User: The target is dUTPase, with the sequence: MDWKQLYNMQKELDRYIEEKNNLENKNVFQEKHLALLVELGELANETRCFKFWSQKPRNEKHIILEEYVDGIHFILSLGIENDFYYMSEEKTAPKYTETEQFIKVFQACTQFHSFPTEANYQVMFESYLQLGKLLGFNEKDIQSAYLQKNEVNFKRQDTGY

The starting minibinder is: RRRMTRAEIEDELEDLREDIRGLRAFLRAVDEGEIQGVTDDARGFYALLLLVAIARYRRLRRQ

A model of the two together, with the target as the first chain:
């Protein structure tokens, strides 16, 4: 699956946000890293996978997908900021539970933050996609949800705020 | 989802209190050596979950 279209759309969004908030010359790597971690925690809360004490059902799949896509926005933005672009790989069957995969994603995010290399970016993105697969979202599902959300954002800009 | 009823808000607050209580107890047990085999990454993730739960609780309680 080619992510190029999503990167191009994210570049446009990032430029708009930077211009609107006077961020064009500011390094916001730490803030984006923290925002990604917050989104990961919010996603885990929506899945309820770690709440072994509770029998409440998880949220509806579309709500979980919307929260998952918020993490995609930050991962794409972190790549653009560092000039790293994810290359799709053949995925193996998931080997971990949802909770274990969340922890793997957390580790990959912190590893990338500490050592922002293209290899660590690739691992972070791949680990997040593996989490998506466990949650029932393939790359096509994720890309479609991202595009739909961004279409709404761009159409709102036409109103002349 | 942003327009919760009062009953939904109170239910979510109770759920968050249970989460906060459980996460605090778990992290304390890890730190005191009562639970073993928890990696630094796992502990870090559970610490993140606690912080997110507390922040959400405070925001929701103001409503």
């Amino acid at each position: 699956m080619d992510w190029k279209q999503l990167y191009n759309m994210q570049k446009e969004l990032d430029r708009y946000i930077e211009e609107k908030n006077n961020l064009e010359n500011k390094n916001v790597f730490q803030e984006k890293h923290l925002a990604l971690l917050v989104e990961l925690g919010e996603l885990a809360n929506e899945t309820r996978c770690f709440k072994f004490w509770s029998q409440k059902p998880r949220n509806e799949k579309h709500i979980i997908l919307e929260e998952y896509v918020d993490g995609i926005h930050f991962i794409l933005s972190l790549g653009i900021e560092n000039d790293f672009y994810y290359m799709s790989e053949e995925k193996t069957a998931p080997k971990y539970t949802e909770t274990e995969q969340f922890i793997k994603v957390f580790q990959a995010c912190t590893q990338f933050h500490s050592f922002p290399t293209e290899a660590n970016y690739q691992v972070m993105f791949e680990s997040y996609l593996q989490l998506g697969k466990l949650l029932g979202f393939n790359e096509k599902d994720i890309q479609s949800a991202y595009l739909q959300k961004n279409e709404v954002n761009f159409k709102r800009q036409d109103t002349g705020y | 989802r942003r327009r919760m009823t009062r009953a939904e808000i109170e239910d979510e607050l109770e759920d968050l209190r249970e989460d906060i209580r459980g996460l605090r107890a778990f992290l304390r047990a890890v730190d005191e050596g009562e639970i073993q085999g928890v990696t630094d990454d796992a502990r870090g993730f559970y610490a993140l979950l606690l912080l997110v739960a507390i922040a959400r609780y405070r925001r929701l309680r103001r409503q």

Model: Every structure described here, and every gain, loss or lack of change in binding, is computed rather than measured.

User: What happens with L to A at position 49 of the binder?

Model: L49, in the binder's second helix, rests against the target's G41 and F50. The mutation is predicted to strengthen binding, so this mutant becomes the running best. A49 still touches F50, and its backbone forms a hydrogen bond with target N45. Binder D19 gains a salt bridge to target R48, while binder D15 loses its bridges to R48 and K51. Binder F45 trades target L40 for A44. The smaller side chain probably lets the helix settle closer to the target.

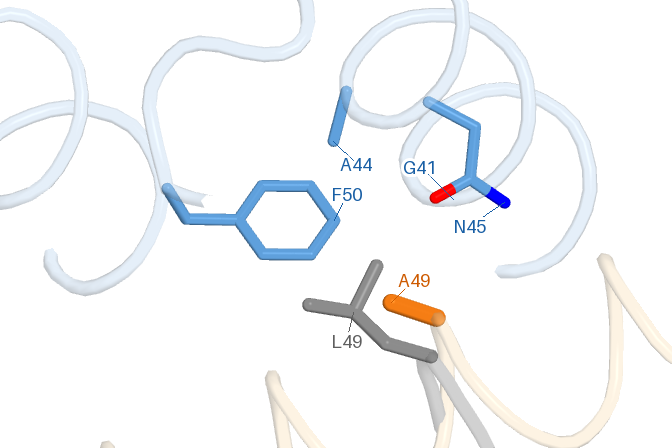
L to A at position 49, with the old side chain in gray, the new one in orange, and target G41, A44, N45 and F50 in blue. The close-ups each come from a single predicted structure, whose polar contacts are dashed; the text goes by what most predictions agree on, which may be fewer bonds.

User: With A49 in place, what about D to Y at position 19 plus A to S at position 49?

Model: D19, in the first helix, forms salt bridges with target R48 and K51, and A49 contacts target N45 and F50. Computed binding goes down sharply, and no reliable bound structure emerges. Tyrosine removes a negative charge beside positive residues, and serine puts a hydroxyl near an aromatic ring. Either could be responsible.

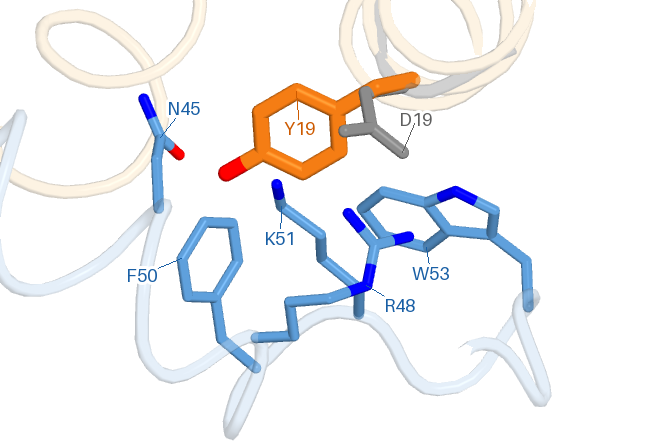
D to Y at position 19, overlaid on the earlier pose, with target R48, K51 and W53.

User: And E to G at position 34?

Model: E34 lies in a binder loop and has no lasting contact with the target. The mutation is predicted to be harmless, leaving binding about the same. Glycine makes no steady contact either, which probably explains the tolerance. The running best keeps E34.

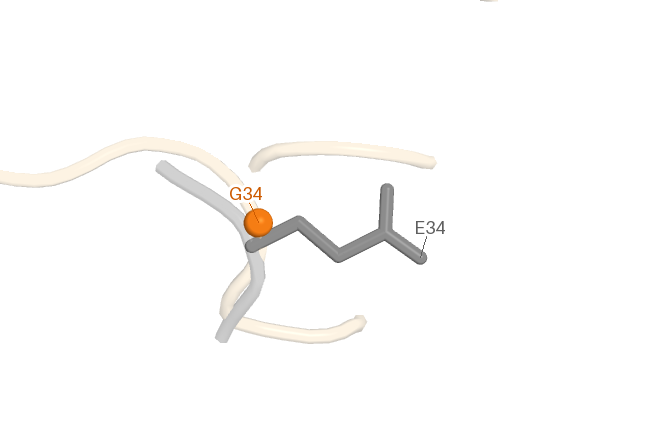
E to G at position 34, with no target residue near enough to draw.

User: What do D to L at position 19 and D to N at position 41 do together?

Model: D19 pairs with the charges of target R48 and K51, while D41, in the second helix, lies against target Q107. The pair is predicted to impair binding severely, and the binder cannot be placed with confidence. Leucine cannot form salt bridges, which is a plausible cause, though the change at position 41 may contribute.

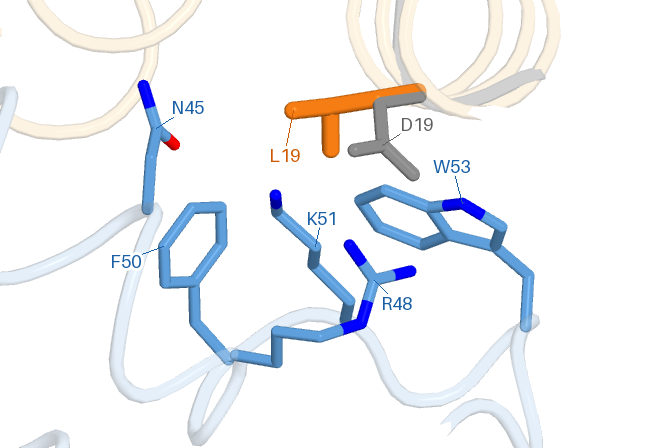
D to L at position 19, superimposed on the earlier pose, beside target R48, K51 and W53.

User: How does Q to E at position 36 fare?

Model: Q36 is a loop residue with no stable partner on the target. Computed binding is essentially unchanged, and the running best stays as it is. E36 finds no partner either, so the added charge seems to lie outside the interface.

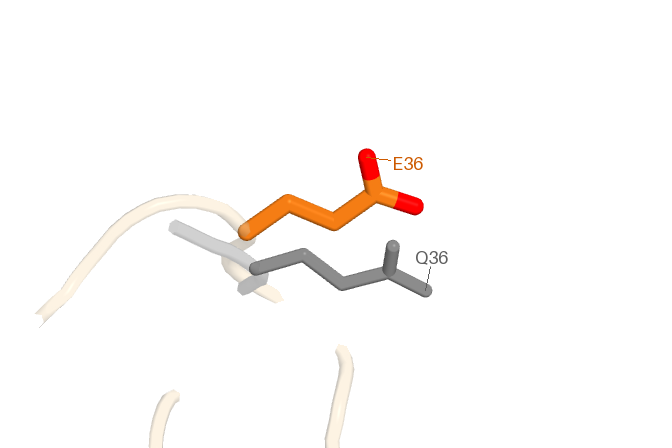
Q to E at position 36, with no target residue within drawing range.

User: What about V to S at position 52?

Model: V52, in the second helix, sits against target G41 and E42. The mutation is predicted to weaken binding greatly. Serine keeps the G41 contact but loses E42, and a new salt bridge between binder R1 and target E66 does not compensate. A small polar side chain probably covers this patch less well than valine's methyl groups.

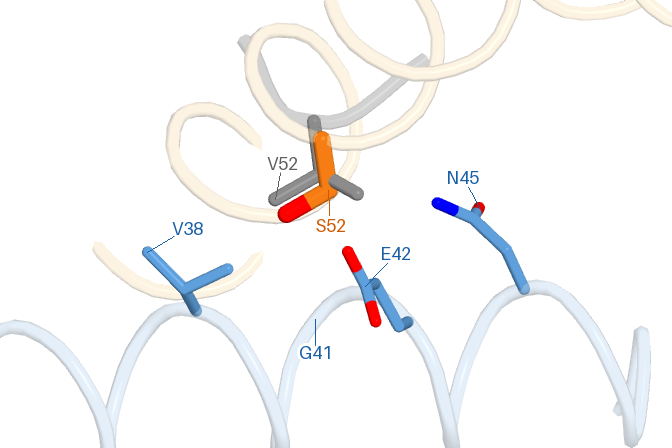
V to S at position 52, with target V38, G41, E42 and N45.

User: What does Y to I at position 46 do?

Model: Y46, also in the second helix, leans on target F50. Computed binding falls steeply. Isoleucine still reaches F50, but neighboring binder F45 loses target F50 and I103 while picking up L40. Other new contacts, including a hydrogen bond from binder D41 to target Q107, do not offset this. The tyrosine ring may help keep F45 seated.

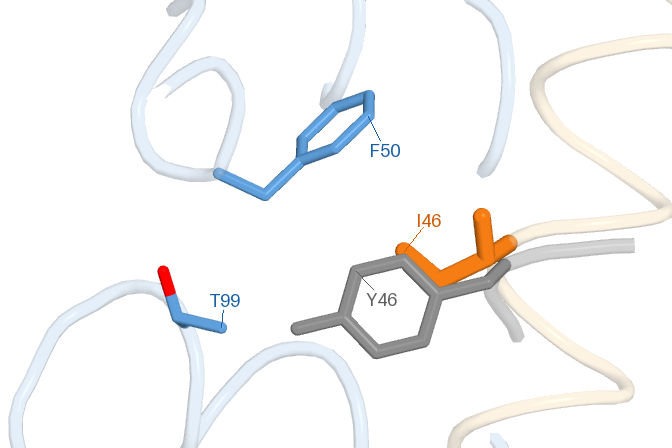
Y to I at position 46, with target F50 and T99.

User: And F to L at position 45?

Model: F45 reaches from the second helix into a hydrophobic pocket formed by target A44, F50, F102, I103 and F106. Leucine is predicted to weaken binding. It retains F102, I103 and F106 and adds target L40, but loses A44 and F50. It appears to have suitable chemistry without the ring's ability to span the pocket.

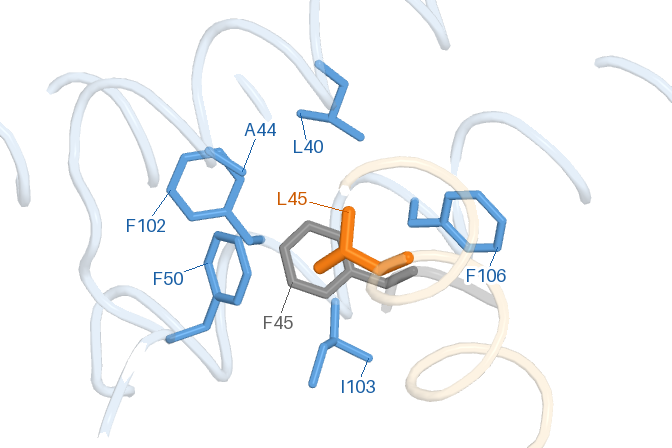
F to L at position 45, among target L40, A44, F50, F102, I103 and F106.

User: What comes of L to V at position 23 with A to L at position 42?

Model: L23, in the first helix, touches target F50 and W53, and A42, in the second, touches target I103. The combination is predicted to be very harmful, and it yields no trustworthy complex. Valine may fall short of the aromatic residues, or leucine may crowd I103, but the effects cannot be separated.

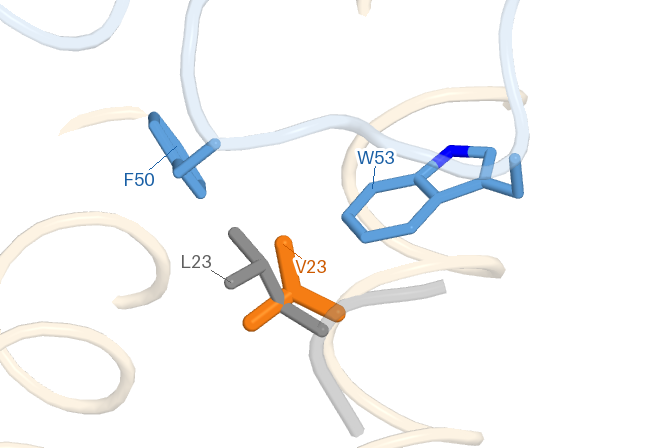
L to V at position 23, with target F50 and W53.

User: How about D to E at position 19 and L to T at position 48?

Model: D19 bridges to target R48 and K51, and L48, in the second helix, covers target L37, G41 and F106. Computed binding drops a long way, leaving the binder's placement uncertain. Glutamate keeps the charge but holds it farther out, while threonine offers less hydrophobic surface than leucine. Either change might spoil the fit.

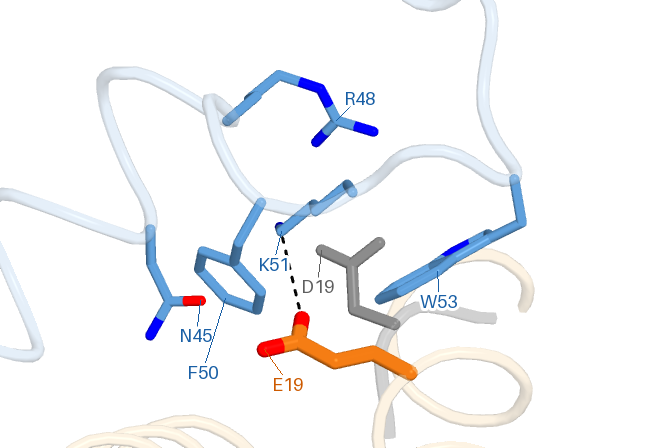
D to E at position 19, near target R48, K51 and W53.

User: What happens with F to H at position 45?

Model: F45 occupies the pocket lined by target A44, F50, F102, I103 and F106. Histidine is predicted to impair binding badly, with no dependable structure from which to read contacts. Its ring is smaller and more polar, which suggests that the pocket needs hydrophobic bulk as well as a flat shape.

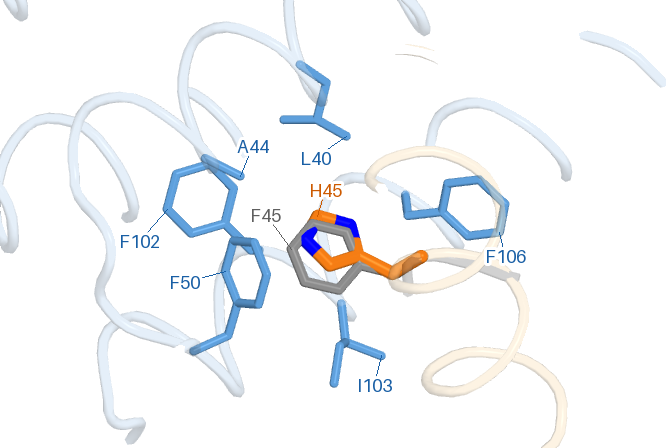
F to H at position 45, laid onto the earlier pose, with target F50, F102, I103 and F106.

User: And A to T at position 42?

Model: A42 lies against target I103. The mutation is predicted to be neutral, and it is not carried forward. Threonine keeps that contact, and binder D41 gains a hydrogen bond to target Q107. There seems to be room for a slightly larger residue, though the contacts do not explain why the extra bond brings no gain.

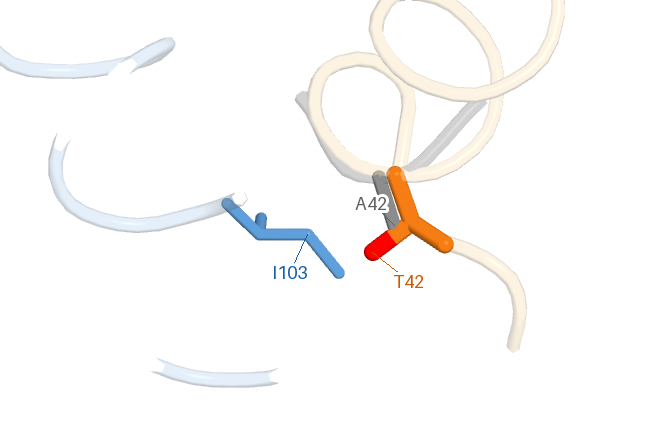
A to T at position 42, beside target I103.

User: What about L to A at position 48 together with A to M at position 49?

Model: L48 contacts target L37, G41 and F106, while A49 touches target F50 and bonds through its backbone to N45. These mutations are predicted to weaken binding drastically, and the bound arrangement is unresolved. Alanine may leave a gap at position 48, and methionine may push the helix away at position 49, but neither is tested alone.

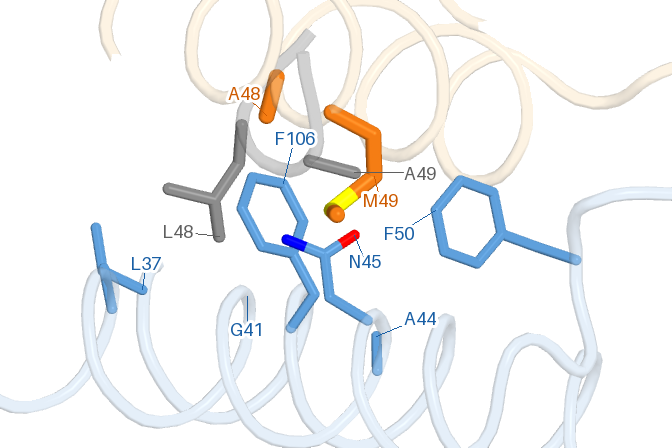
L to A at position 48 and A to M at position 49, with target L37, G41, N45, F50 and F106.

User: What does L to M at position 48 do by itself?

Model: L48 nestles among target L37, G41 and F106. Computed binding goes down markedly. Methionine keeps L37 and reaches target V38, but gives up G41 and F106, and binder A49 loses its hydrogen bond to target N45. Since both side chains are hydrophobic, leucine's size and branched shape probably matter.

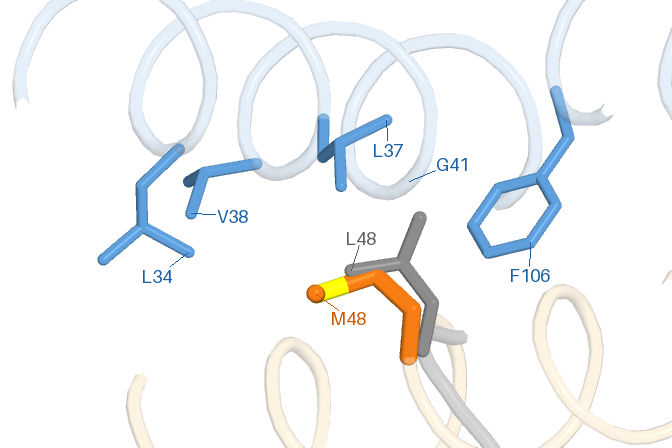
L to M at position 48, with target L34, L37, V38, G41 and F106.

User: How do E to W at position 18 and D to R at position 19 fare?

Model: E18, in the first helix, only grazes target W53 and K56, whereas D19 pairs with target R48 and K51. The double mutation is predicted to be highly harmful, and no convincing complex forms. Arginine would face like charges, although the bulky tryptophan could also interfere. Every mutant so far that replaces D19 has much lower computed binding, but each carries another mutation.

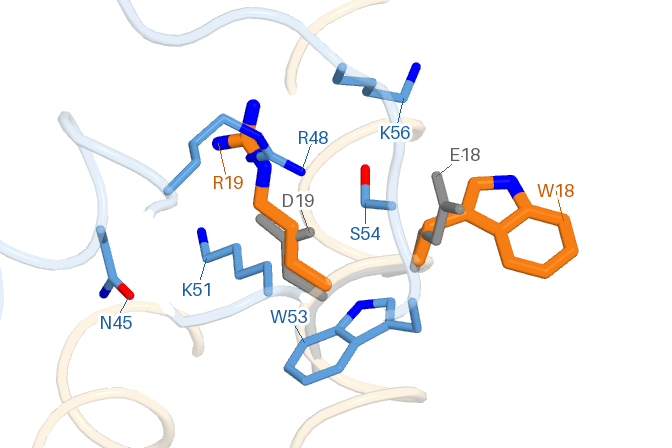
E to W at position 18 and D to R at position 19, overlaid on the earlier pose, with target R48, K51, W53 and K56.

User: And V to L at position 52?

Model: V52 meets target G41 and E42. Leucine is predicted to impair binding substantially. It keeps both contacts and adds target V38, but binder L48 loses G41, and the hydrogen bond from binder A49 to target N45 disappears. The longer side chain may prop the helix away. Taken with the serine mutant, this suggests a site suited to a compact nonpolar residue.

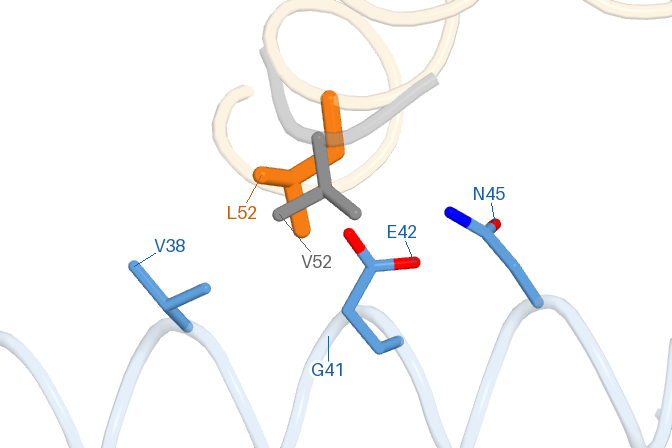
V to L at position 52, near target V38, G41, E42 and N45.

User: What about G to A at position 22 plus Q to E at position 36?

Model: G22, in the first helix, just brushes target W53, and Q36 in the loop has no steady contact. Computed binding goes up sharply, and this mutant becomes the running best, carrying both mutations along with A49. A22 now presses against W53, and binder D19 gains a hydrogen bond and close contact with the same tryptophan. E36 still has no partner and is neutral by itself, so alanine probably deserves the credit. Its methyl group offers the ring a nonpolar surface, and it may also steady the helix.

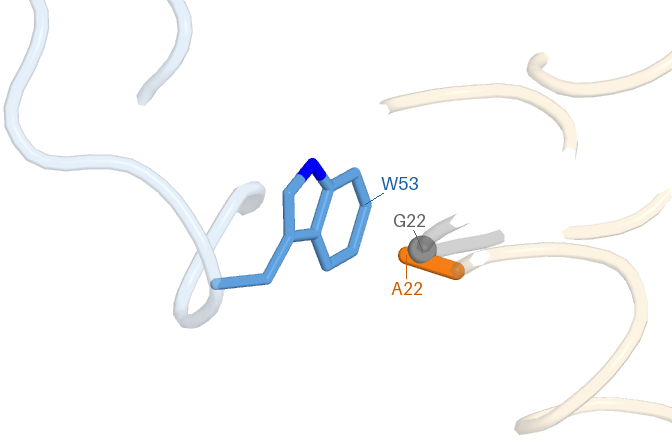
G to A at position 22, beside target W53.

User: On that background, what do G to F at position 44 and F to K at position 45 do?

Model: G44, in the second helix, makes only glancing contact with target F106, while F45 fills the pocket of target A44, F50, F102, I103 and F106. The pair is predicted to weaken binding severely, with no credible placement for the binder. Burying a lysine charge there is likely costly. The new phenylalanine does not rescue the mutant and may add crowding.

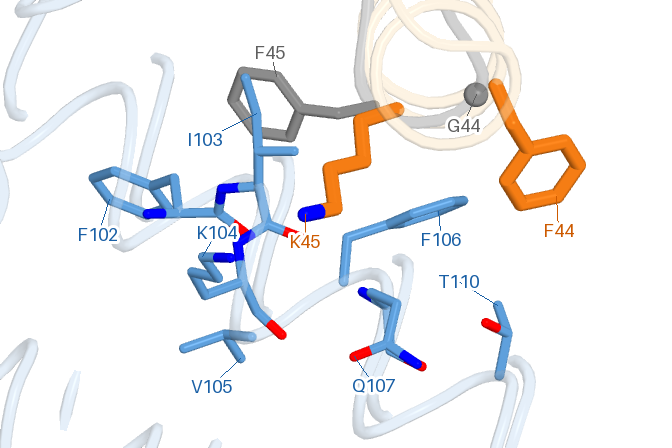
G to F at position 44 and F to K at position 45, laid onto the earlier pose, with target F102, I103, F106, Q107 and T110.

User: What happens with F to Y at position 26 and F to Y at position 45?

Model: F26, in the first helix, rests on target F52, and F45 lies in the pocket around target F50, F102 and F106. Computed binding plunges, and the complex is too uncertain to show new contacts. Each mutation adds a hydroxyl that may be hard to accommodate among nonpolar residues, so either could be the cause.

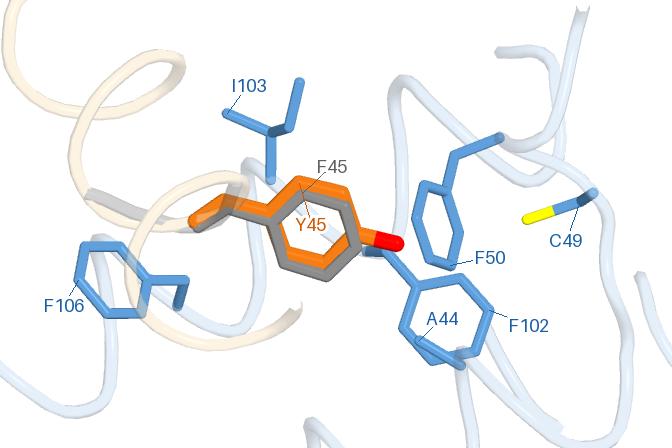
F to Y at position 45, with target A44, C49, F50, F102, I103 and F106.

User: Which design is best overall?

Model: It carries G to A at position 22, Q to E at position 36 and L to A at position 49. It is predicted to bind far more strongly than the starting design, with a confidently modeled interface. Its sequence is: RRRMTRAEIEDELEDLREDIRALRAFLRAVDEGEIEGVTDDARGFYALALLVAIARYRRLRRQ

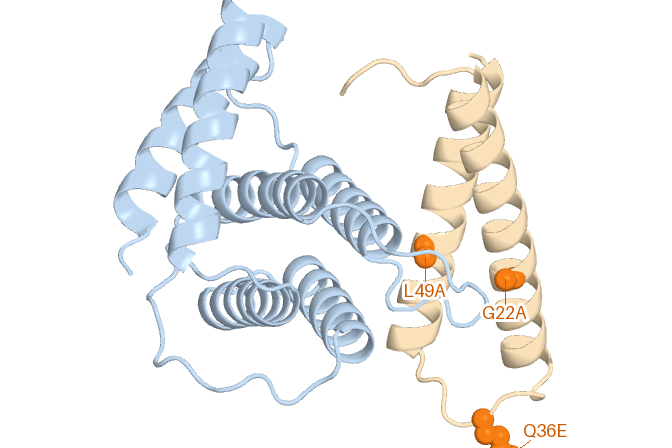
The whole final complex, with the target in pale blue, the binder in pale orange, and side chains that differ from the start as orange spheres.

User: What does this target want from a binder?

Model: The predictions favor a closely fitted hydrophobic face on the binder's second helix. That means phenylalanine at position 45 for the pocket around target F50, F102, I103 and F106, tyrosine at 46 against F50, leucine at 48 over target L37 and G41, and valine at 52 beside target E42. Small residues complete the face, with alanine at 49 and alanine or threonine at 42.

On the first helix, they favor alanine at 22 against target W53. They also support keeping aspartate at 19 for target R48 and K51, and binder L23 and F26 for target W53 and F52, though that evidence comes from paired mutations. Loop positions 34 and 36 tolerate the changes tried.

The predictions argue against polar or smaller residues at 45, added bulk at 49, and even conservative swaps at 48 and 52, where shape appears to matter as much as hydrophobicity.